The nanobody described here covered two helical stretches of the entry exclusion protein from Zooshikella ganghwensis, along with the glycine- and proline-containing loop between them. Structures and outcomes alike were computational: a modelled interface, not an assay, decided each verdict.

Target sequence: MSTVVLSGCGNEIPDKNDVKPISWYVEHPEIRKEMIKKCRDNPGEKNPNCTNAIFADYEDYKGPDTEK

Starting nanobody: EVQLVESGGGLVQAGGSLRLSCAASGSISSIEIMGWYRQAPGKQRVVVASISSSGAAIYSNSVKGRFTISRDNAKNTVYLQMNSLKPEDTAVYYCWLWDDDDSFYWGQGTQVTVSS

Modelled complex:
Amino acid sequence: MSTVVLSGCGNEIPDKNDVKPISWYVEHPEIRKEMIKKCRDNPGEKNPNCTNAIFADYEDYKGPDTEK
Amino acid sequence: EVQLVESGGGLVQAGGSLRLSCAASGSISSIEIMGWYRQAPGKQRVVVASISSSGAAIYSNSVKGRFTISRDNAKNTVYLQMNSLKPEDTAVYYCWLWDDDDSFYWGQGTQVTVSS
């Protein structure tokens, strides 16, 4: 997938220190897909957004915004 | 470093079954969640199933009732029992894990091919 680099700062892809809830990723599918790709490409990086984006990818997800 | 090794993929007839395994090794913190994604030819990677350390499982609608995810916490291994396989289940299946230090790891994938 070609990423549009025009943004330079991404199309608001959350930083690892800017954790978005699962519900946010449900509402932002294009950013969600980019986050999942970032997580795949950076194994071992400490980033709670990764699981939140993955859980949002389920069609019928209705769990809490943050799993613990 | 954590390494994930998938196995159990292969060629199977429609209606058949396969069991995938994925073992985590290396400097492992406590594993919170393990799961599976798949990528079909020419398509984006999509979720399949995930399971928490307590055994709570989530499935995508396309596999619900046919696939069962399980894990063996003592072996840091996740399994995916795939029954009633359909040609549309053909994909590379990737395991992943999430540890208690918020680190994410992704496997190299195993090919599953379902012929009609």

Residues are numbered sequentially along each chain, not by an antibody scheme. In the starting model, the binder's CDR3 lay along the target loop from Pro43 to Asn47 and reached the helix bearing Cys50, Thr51 and Ile54. CDR1 and CDR2 met the target's Phe55, with CDR2 also touching its Tyr58, while framework residues contacted its Arg40 and Asp57, among others. Each round made substitutions in the incumbent, the best binder up to that point.

Round 1 combined I33F in CDR1 with W98M in CDR3, and the variant's predicted grip on the target was far tighter than before. Ile33 had touched the target's Phe55, whereas Phe33 reached Thr51 too. Met98 stayed against Thr51 but gave up the tryptophan's contacts with the target's Asn47 and Pro48. Elsewhere, the binder's Asn61 engaged the target's Glu59, and its Lys64 formed a salt bridge with Asp60. A larger ring beside a slimmer, flexible side chain may have fitted the helix better, though neither was tested alone. Both were carried forward.

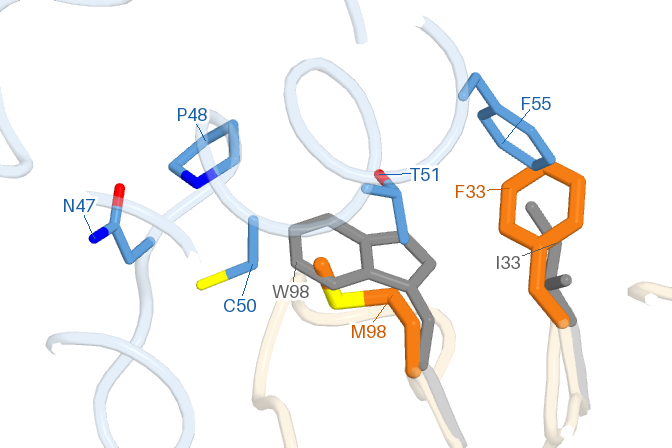
I33F and W98M near the target's Pro48, Thr51 and Phe55, with old side chains gray, new ones orange and target residues blue. Here and below, any dashes link polar atoms that lie close in one sampled model; the text goes by what most predictions agree on, which may be fewer bonds.

Round 2 paired I58V in CDR2 with Y105T in CDR3. In silico, affinity declined sharply relative to the incumbent, and the variant could not be placed reliably on the target. The binder's Ile58 had rested against the target's Phe55, Tyr58 and Tyr61, and Tyr105 against its Gly44. Both replacements were shorter and may have left those surfaces poorly covered.

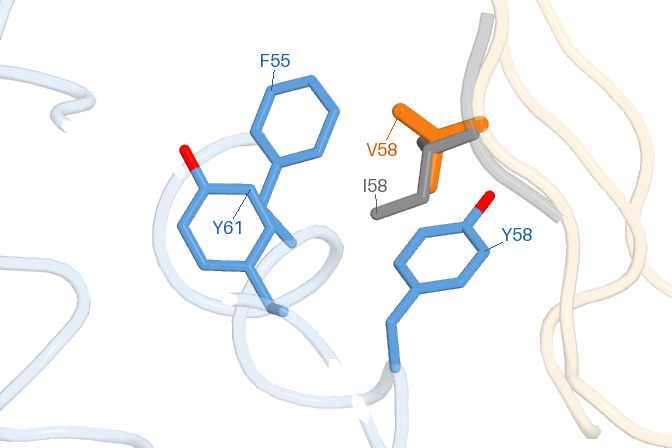
I58V laid onto the earlier design's pose, beside the target's Phe55, Tyr58 and Tyr61.

For round 3's variant, D101W with D102M in CDR3, predicted affinity fell steeply, with no dependable model of the complex. Asp101 had formed a salt bridge with the target's Lys46, while Asp102 had touched its Pro48 and hydrogen-bonded to Asn47, backbone to backbone. Two larger, hydrophobic side chains may have suited this polar loop badly.

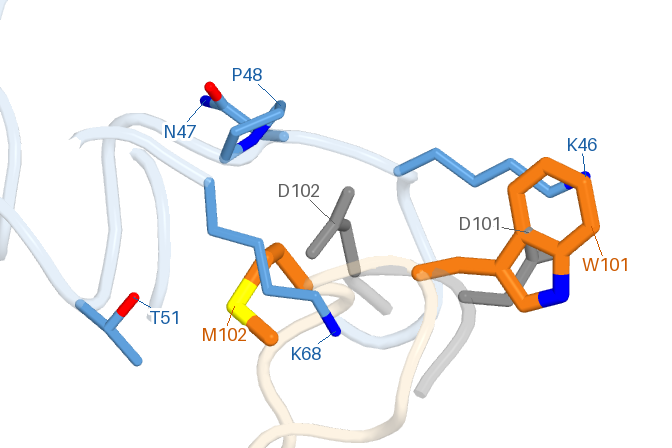
D101W and D102M laid onto the earlier design's pose, near the target's Lys46, Asn47 and Pro48.

In round 4, S50F in CDR2 with D102I was a large predicted loss for binding, and no trustworthy pose emerged. The binder's Ser50 had sat against the target's Tyr58 and hydrogen-bonded to it. Phenylalanine has no hydroxyl and needs much more room, while a branched isoleucine might have strained the backbone facing the target's Asn47.

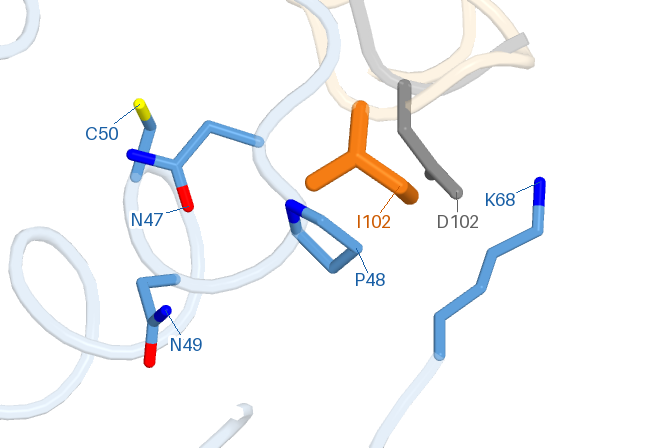
D102I laid onto the earlier design's pose, near the target's Asn47 and Pro48.

Round 5 brought I58K and S103A, and as a result predicted affinity was gained. Lys58 still lay against the target's Phe55 and Tyr58, as its long aliphatic stem allows, but did not reach Tyr61. Ala103 remained on the target's Gly44 without the serine's hydrogen bond. The binder's Ser50 gained contact with Phe55, while its Tyr37 left the target's Ile36. These contacts offered no clear reason for the gain. Both substitutions joined the incumbent.

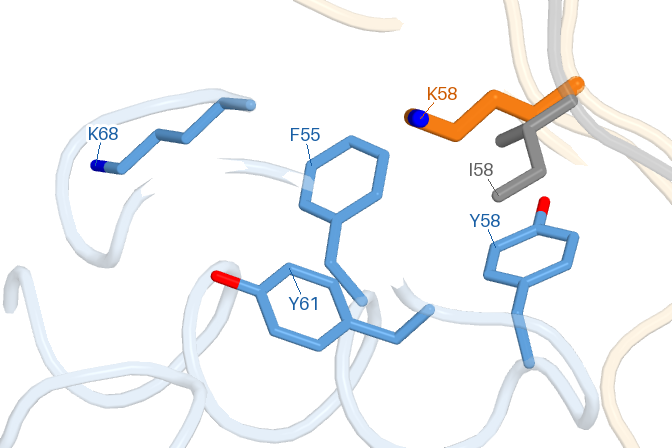
I58K beside the target's Phe55, Tyr58 and Tyr61.

Round 6 made F33E, S50G and F104Y. The modelled grip was far looser than before, and the binder's placement was uncertain. Glu33 put a charge where a ring had met the target's Phe55 and Lys68, and Gly50 removed the serine side chain beside its Tyr58. Phe104 had nestled against the target's Cys39, Cys50 and Ile54, a nonpolar patch that may have had no place for a hydroxyl.

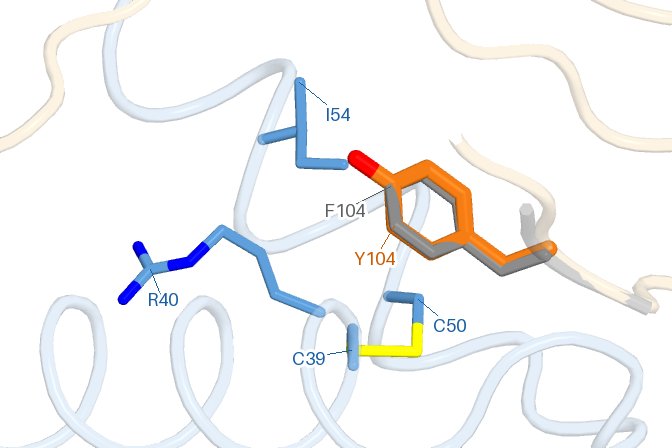
F104Y near the target's Cys39, Cys50 and Ile54.

Round 7 combined Y59W, W96M and D101W. Computed affinity dropped well below the incumbent's, without a credible bound arrangement. The binder's Tyr59 had only grazed the target's Tyr58, but Trp96 had covered its Thr51 and Ile54, and Asp101 had paired with its Lys46. Losing the broad indole on the helix was one plausible cause, and added bulk at the loop another.

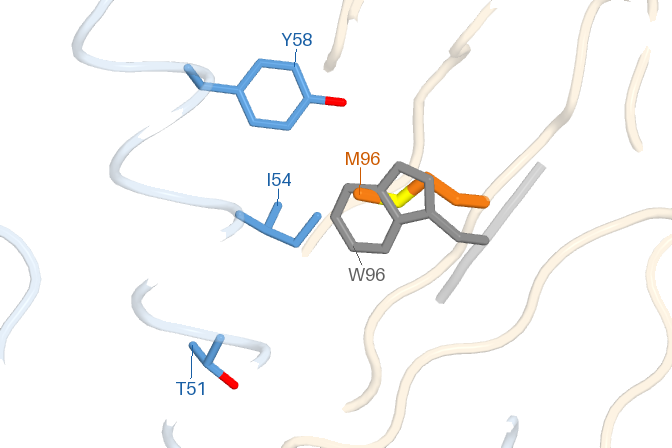
W96M near the target's Thr51, Ile54 and Tyr58.

For round 8's variant, carrying F33D, W96M and D101W, predicted affinity declined heavily, and the pose was unresolved. Aspartate replaced the ring that had lain on the target's Phe55, and a short, charged side chain is a poor partner for an aromatic surface. The other two substitutions were shared with round 7, so they could have explained both results.

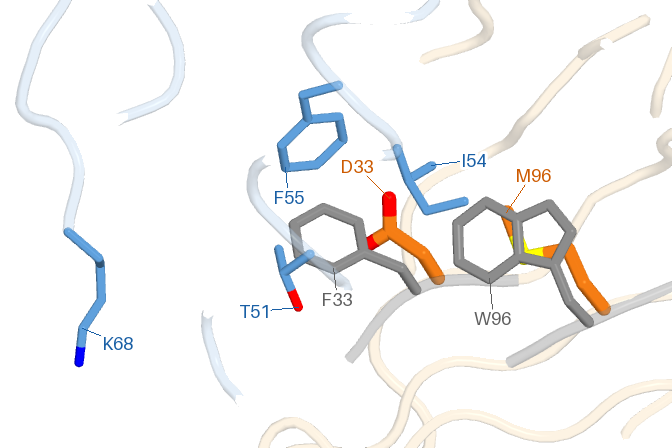
F33D and W96M near the target's Thr51, Ile54 and Phe55.

In round 9, F104K with Y105R was a major loss for modelled binding, leaving no reliable complex. Phe104 had covered the target's Cys39, Cys50 and Ile54 while its backbone bonded to Gly44, and Tyr105 had lain over the target's Pro43 and Gly44. Flexible cations probably made poor replacements for rings on surfaces with no charge to satisfy them.

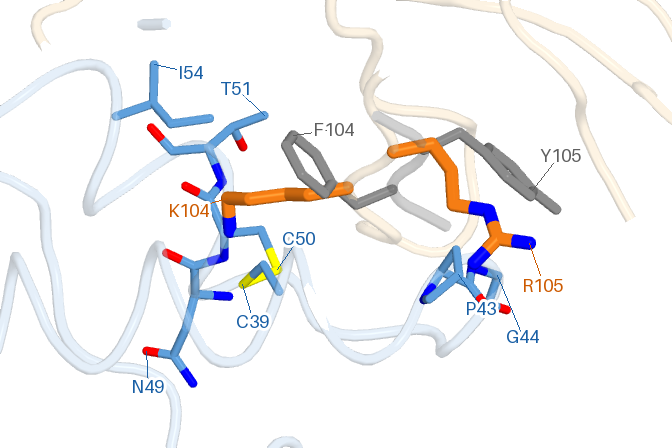
F104K and Y105R laid onto the earlier design's pose, near the target's Cys39, Pro43, Gly44, Cys50 and Ile54.

Round 10 introduced S50F, K58I and D102F, and much predicted affinity was lost as a result. No convincing pose was found. Ile58 merely restored a residue that earlier designs had accommodated, which pointed suspicion at the phenylalanines. One displaced the serine hydrogen-bonded to the target's Tyr58, as in round 4, and the other the aspartate beside its Asn47 and Pro48.

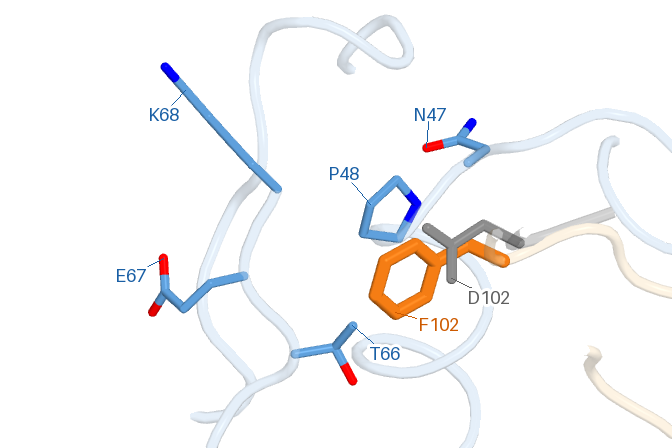
D102F near the target's Asn47, Pro48 and Lys68.

Round 11 paired S50T with A103Q. The expected grip was much looser, and the model could not settle the binder's position. Threonine kept a hydroxyl but added a methyl where Ser50 had fitted against the target's Phe55 and Tyr58. Glutamine was far longer than the alanine on the target's Gly44. Crowding at either site could have been responsible.

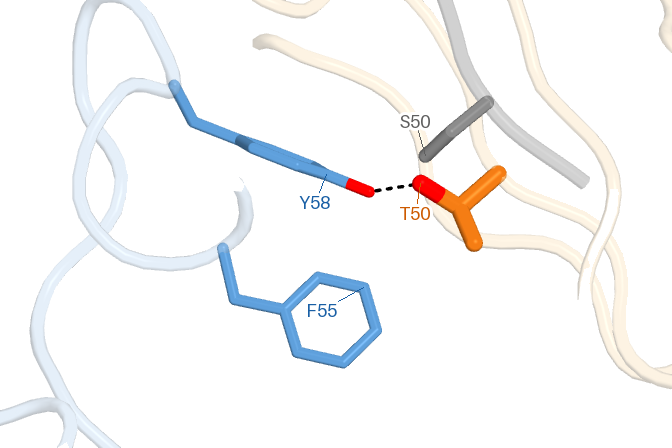
S50T beside the target's Phe55 and Tyr58.

Round 12 made M98Y and D102H, and in silico affinity fell far short of the incumbent's. Tyr98 kept the contact with the target's Thr51 and added a hydrogen bond to it, and His102 preserved the aspartate's contacts with Asn47 and Pro48. However, the binder's Trp96, Tyr37 and Ser50 lost touch with the target's Thr51, Ile54 and Phe55 respectively, although its Val47 gained Ile54. The bulkier residues may have shifted the binder on the helix at a cost that the hydrogen bond did not repay.

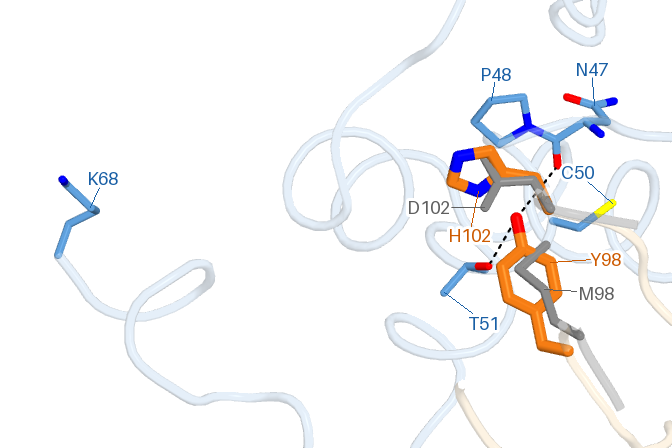
M98Y and D102H near the target's Asn47, Pro48 and Thr51.

For round 13's variant, with E32K, D101T and Y105F, predicted affinity improved. Neither glutamate nor lysine at CDR1 position 32 touched the target consistently. Thr101 stayed against the target's Lys46 without the salt bridge, and Phe105 covered its Pro43 and Gly44 as tyrosine had. The binder's Phe104 gained a backbone hydrogen bond to the target's Glu45, while its Ser50 lost contact with Phe55. Closer backbone pairing may have helped, as may a more positive charge against an acidic target, but no substitution could be credited alone. All three were kept.

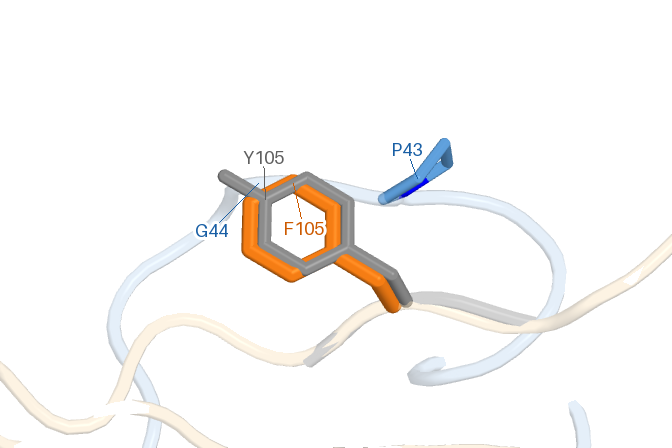
Y105F beside the target's Pro43 and Gly44.

In round 14, the set F33Y, A103N and F105I was a large computed loss for binding. Tyr33 hydrogen-bonded to the target's Glu67 but gave up Thr51 and Lys68. Asn103 moved from the target's Gly44 to its Lys46, and Ile105 only brushed Pro43 and Gly44. The binder's Met98 gained the target's Cys50, but Trp96 left Thr51 and Phe104 lost its backbone bonds to Gly44 and Glu45. CDR3 appeared to have loosened from the loop.

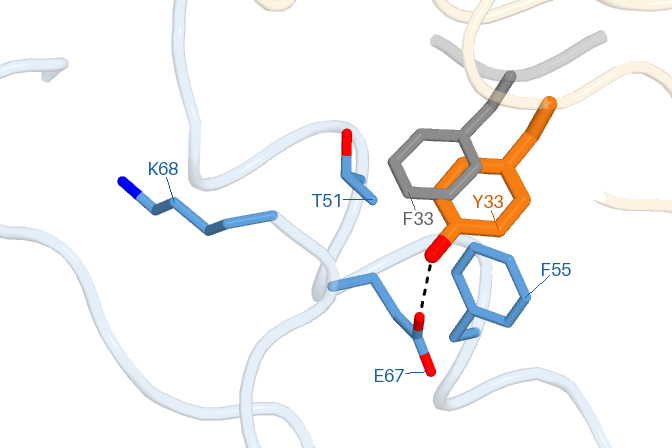
F33Y near the target's Thr51, Phe55, Glu67 and Lys68.

Round 15 brought W96V and A103H, and as a result predicted affinity was sharply reduced. Val96 made no lasting contact, apparently too short to reach the target's Thr51 and Ile54 as tryptophan had. His103 spread from the target's Gly44 onto Glu45 and Lys46, but the binder's Thr101 lost Lys46 and its Phe104 lost the backbone bond to Glu45. The larger side chain may have displaced its neighbours.

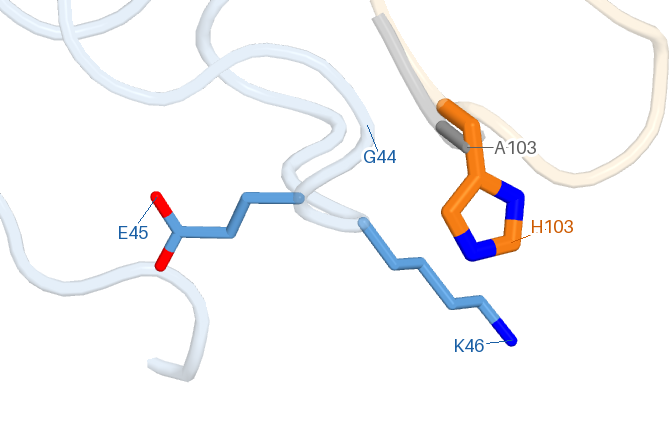
A103H beside the target's Gly44, Glu45 and Lys46.

Round 16 paired S52D in CDR2 with D102F, and the predicted grip was looser than before. Ser52 had been at the edge of contact with the target's Lys68, and Asp52 found no stable partner. Phe102 kept both the backbone bond to the target's Asn47 and the contact with Pro48. The contacts did not explain the decline, but they showed that Phe102 could be compatible with a bound pose.

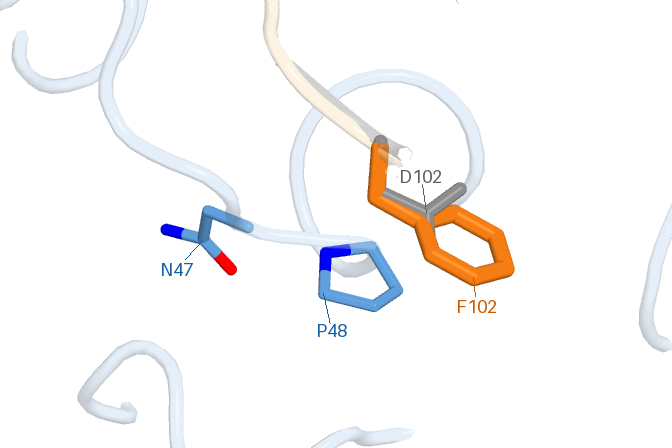
D102F beside the target's Asn47 and Pro48.

Round 17 made F33G and D102V. Modelled affinity sank far below the incumbent's, and no pose was well supported. Glycine removed the ring that had spanned the target's Thr51, Phe55, Glu67 and Lys68, probably leaving a gap. Valine, like isoleucine in round 4, put a branched side chain at the backbone facing the target's Asn47.

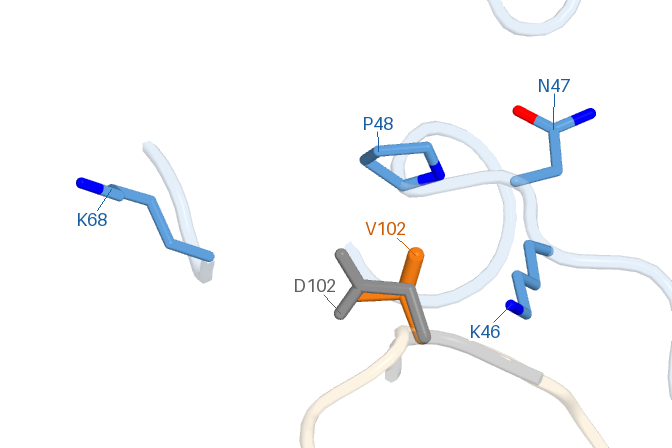
D102V near the target's Lys46, Asn47 and Pro48.

For round 18's variant, K58T with F104I, predicted affinity declined greatly. In the incumbent, Lys58 had touched the target's Phe55, Tyr58 and Tyr61 and formed a salt bridge with its Glu67, whereas Thr58 reached only Tyr58. Ile104 kept the target's Cys50 and the backbone bond to Gly44, but lost Cys39, Ile54 and the bond to Glu45. The binder's Trp106 picked up Ile54, apparently too little to offset two shortened side chains.

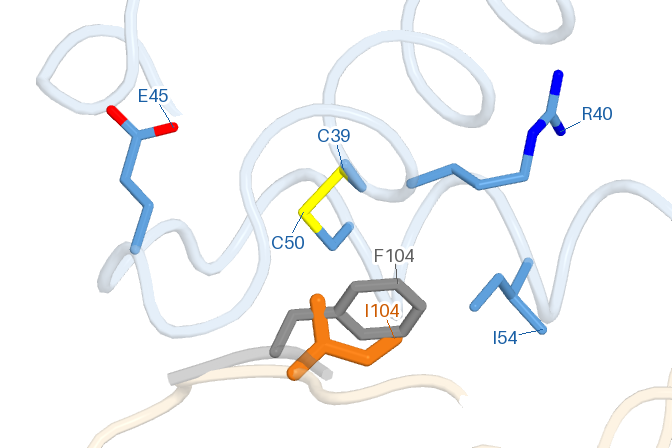
F104I near the target's Cys39, Glu45, Cys50 and Ile54.

The best design overall came from round 13, carrying E32K, I33F, I58K, W98M, D101T, S103A and Y105F. Its predicted binding was far better than the starting nanobody's, and its interface was modelled with confidence.

Final nanobody: EVQLVESGGGLVQAGGSLRLSCAASGSISSIKFMGWYRQAPGKQRVVVASISSSGAAKYSNSVKGRFTISRDNAKNTVYLQMNSLKPEDTAVYYCWLMDDTDAFFWGQGTQVTVSS

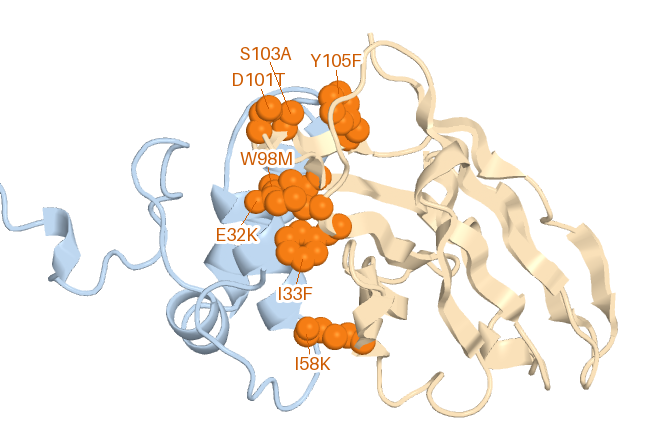
The whole final complex, with the target pale blue, the binder pale orange and side chains that differ from the start as orange spheres.

Because substitutions always came in groups, the preferences at single positions remained inferences. On the target's helices, the predictions favored broad hydrophobic cover: the binder's Phe33 on Thr51 and Phe55, Trp96 on Thr51 and Ile54, and Phe104 on Cys39, Cys50 and Ile54, with a flexible Met98 alongside. Around the target's Tyr58, they favored a small hydrogen-bonding serine at binder position 50 and a long lysine at 58 that could cross the aromatic rings and reach Glu67. The framework's Tyr37, Val47 and Trp106 were never varied.

Along the target's loop, the predictions favored backbone pairing from binder positions 102 and 104, a small residue at 103 and an aromatic ring at 105. The salt bridge from position 101 was dispensable, whereas every variant replacing Asp102 fared worse, for reasons the contacts left unclear. They disfavored shrinking Phe33, Trp96 or Phe104, putting charges in place of the interface rings, adding bulk at 50, 101 or 103, and gaining a side-chain hydrogen bond at the expense of the surrounding fit.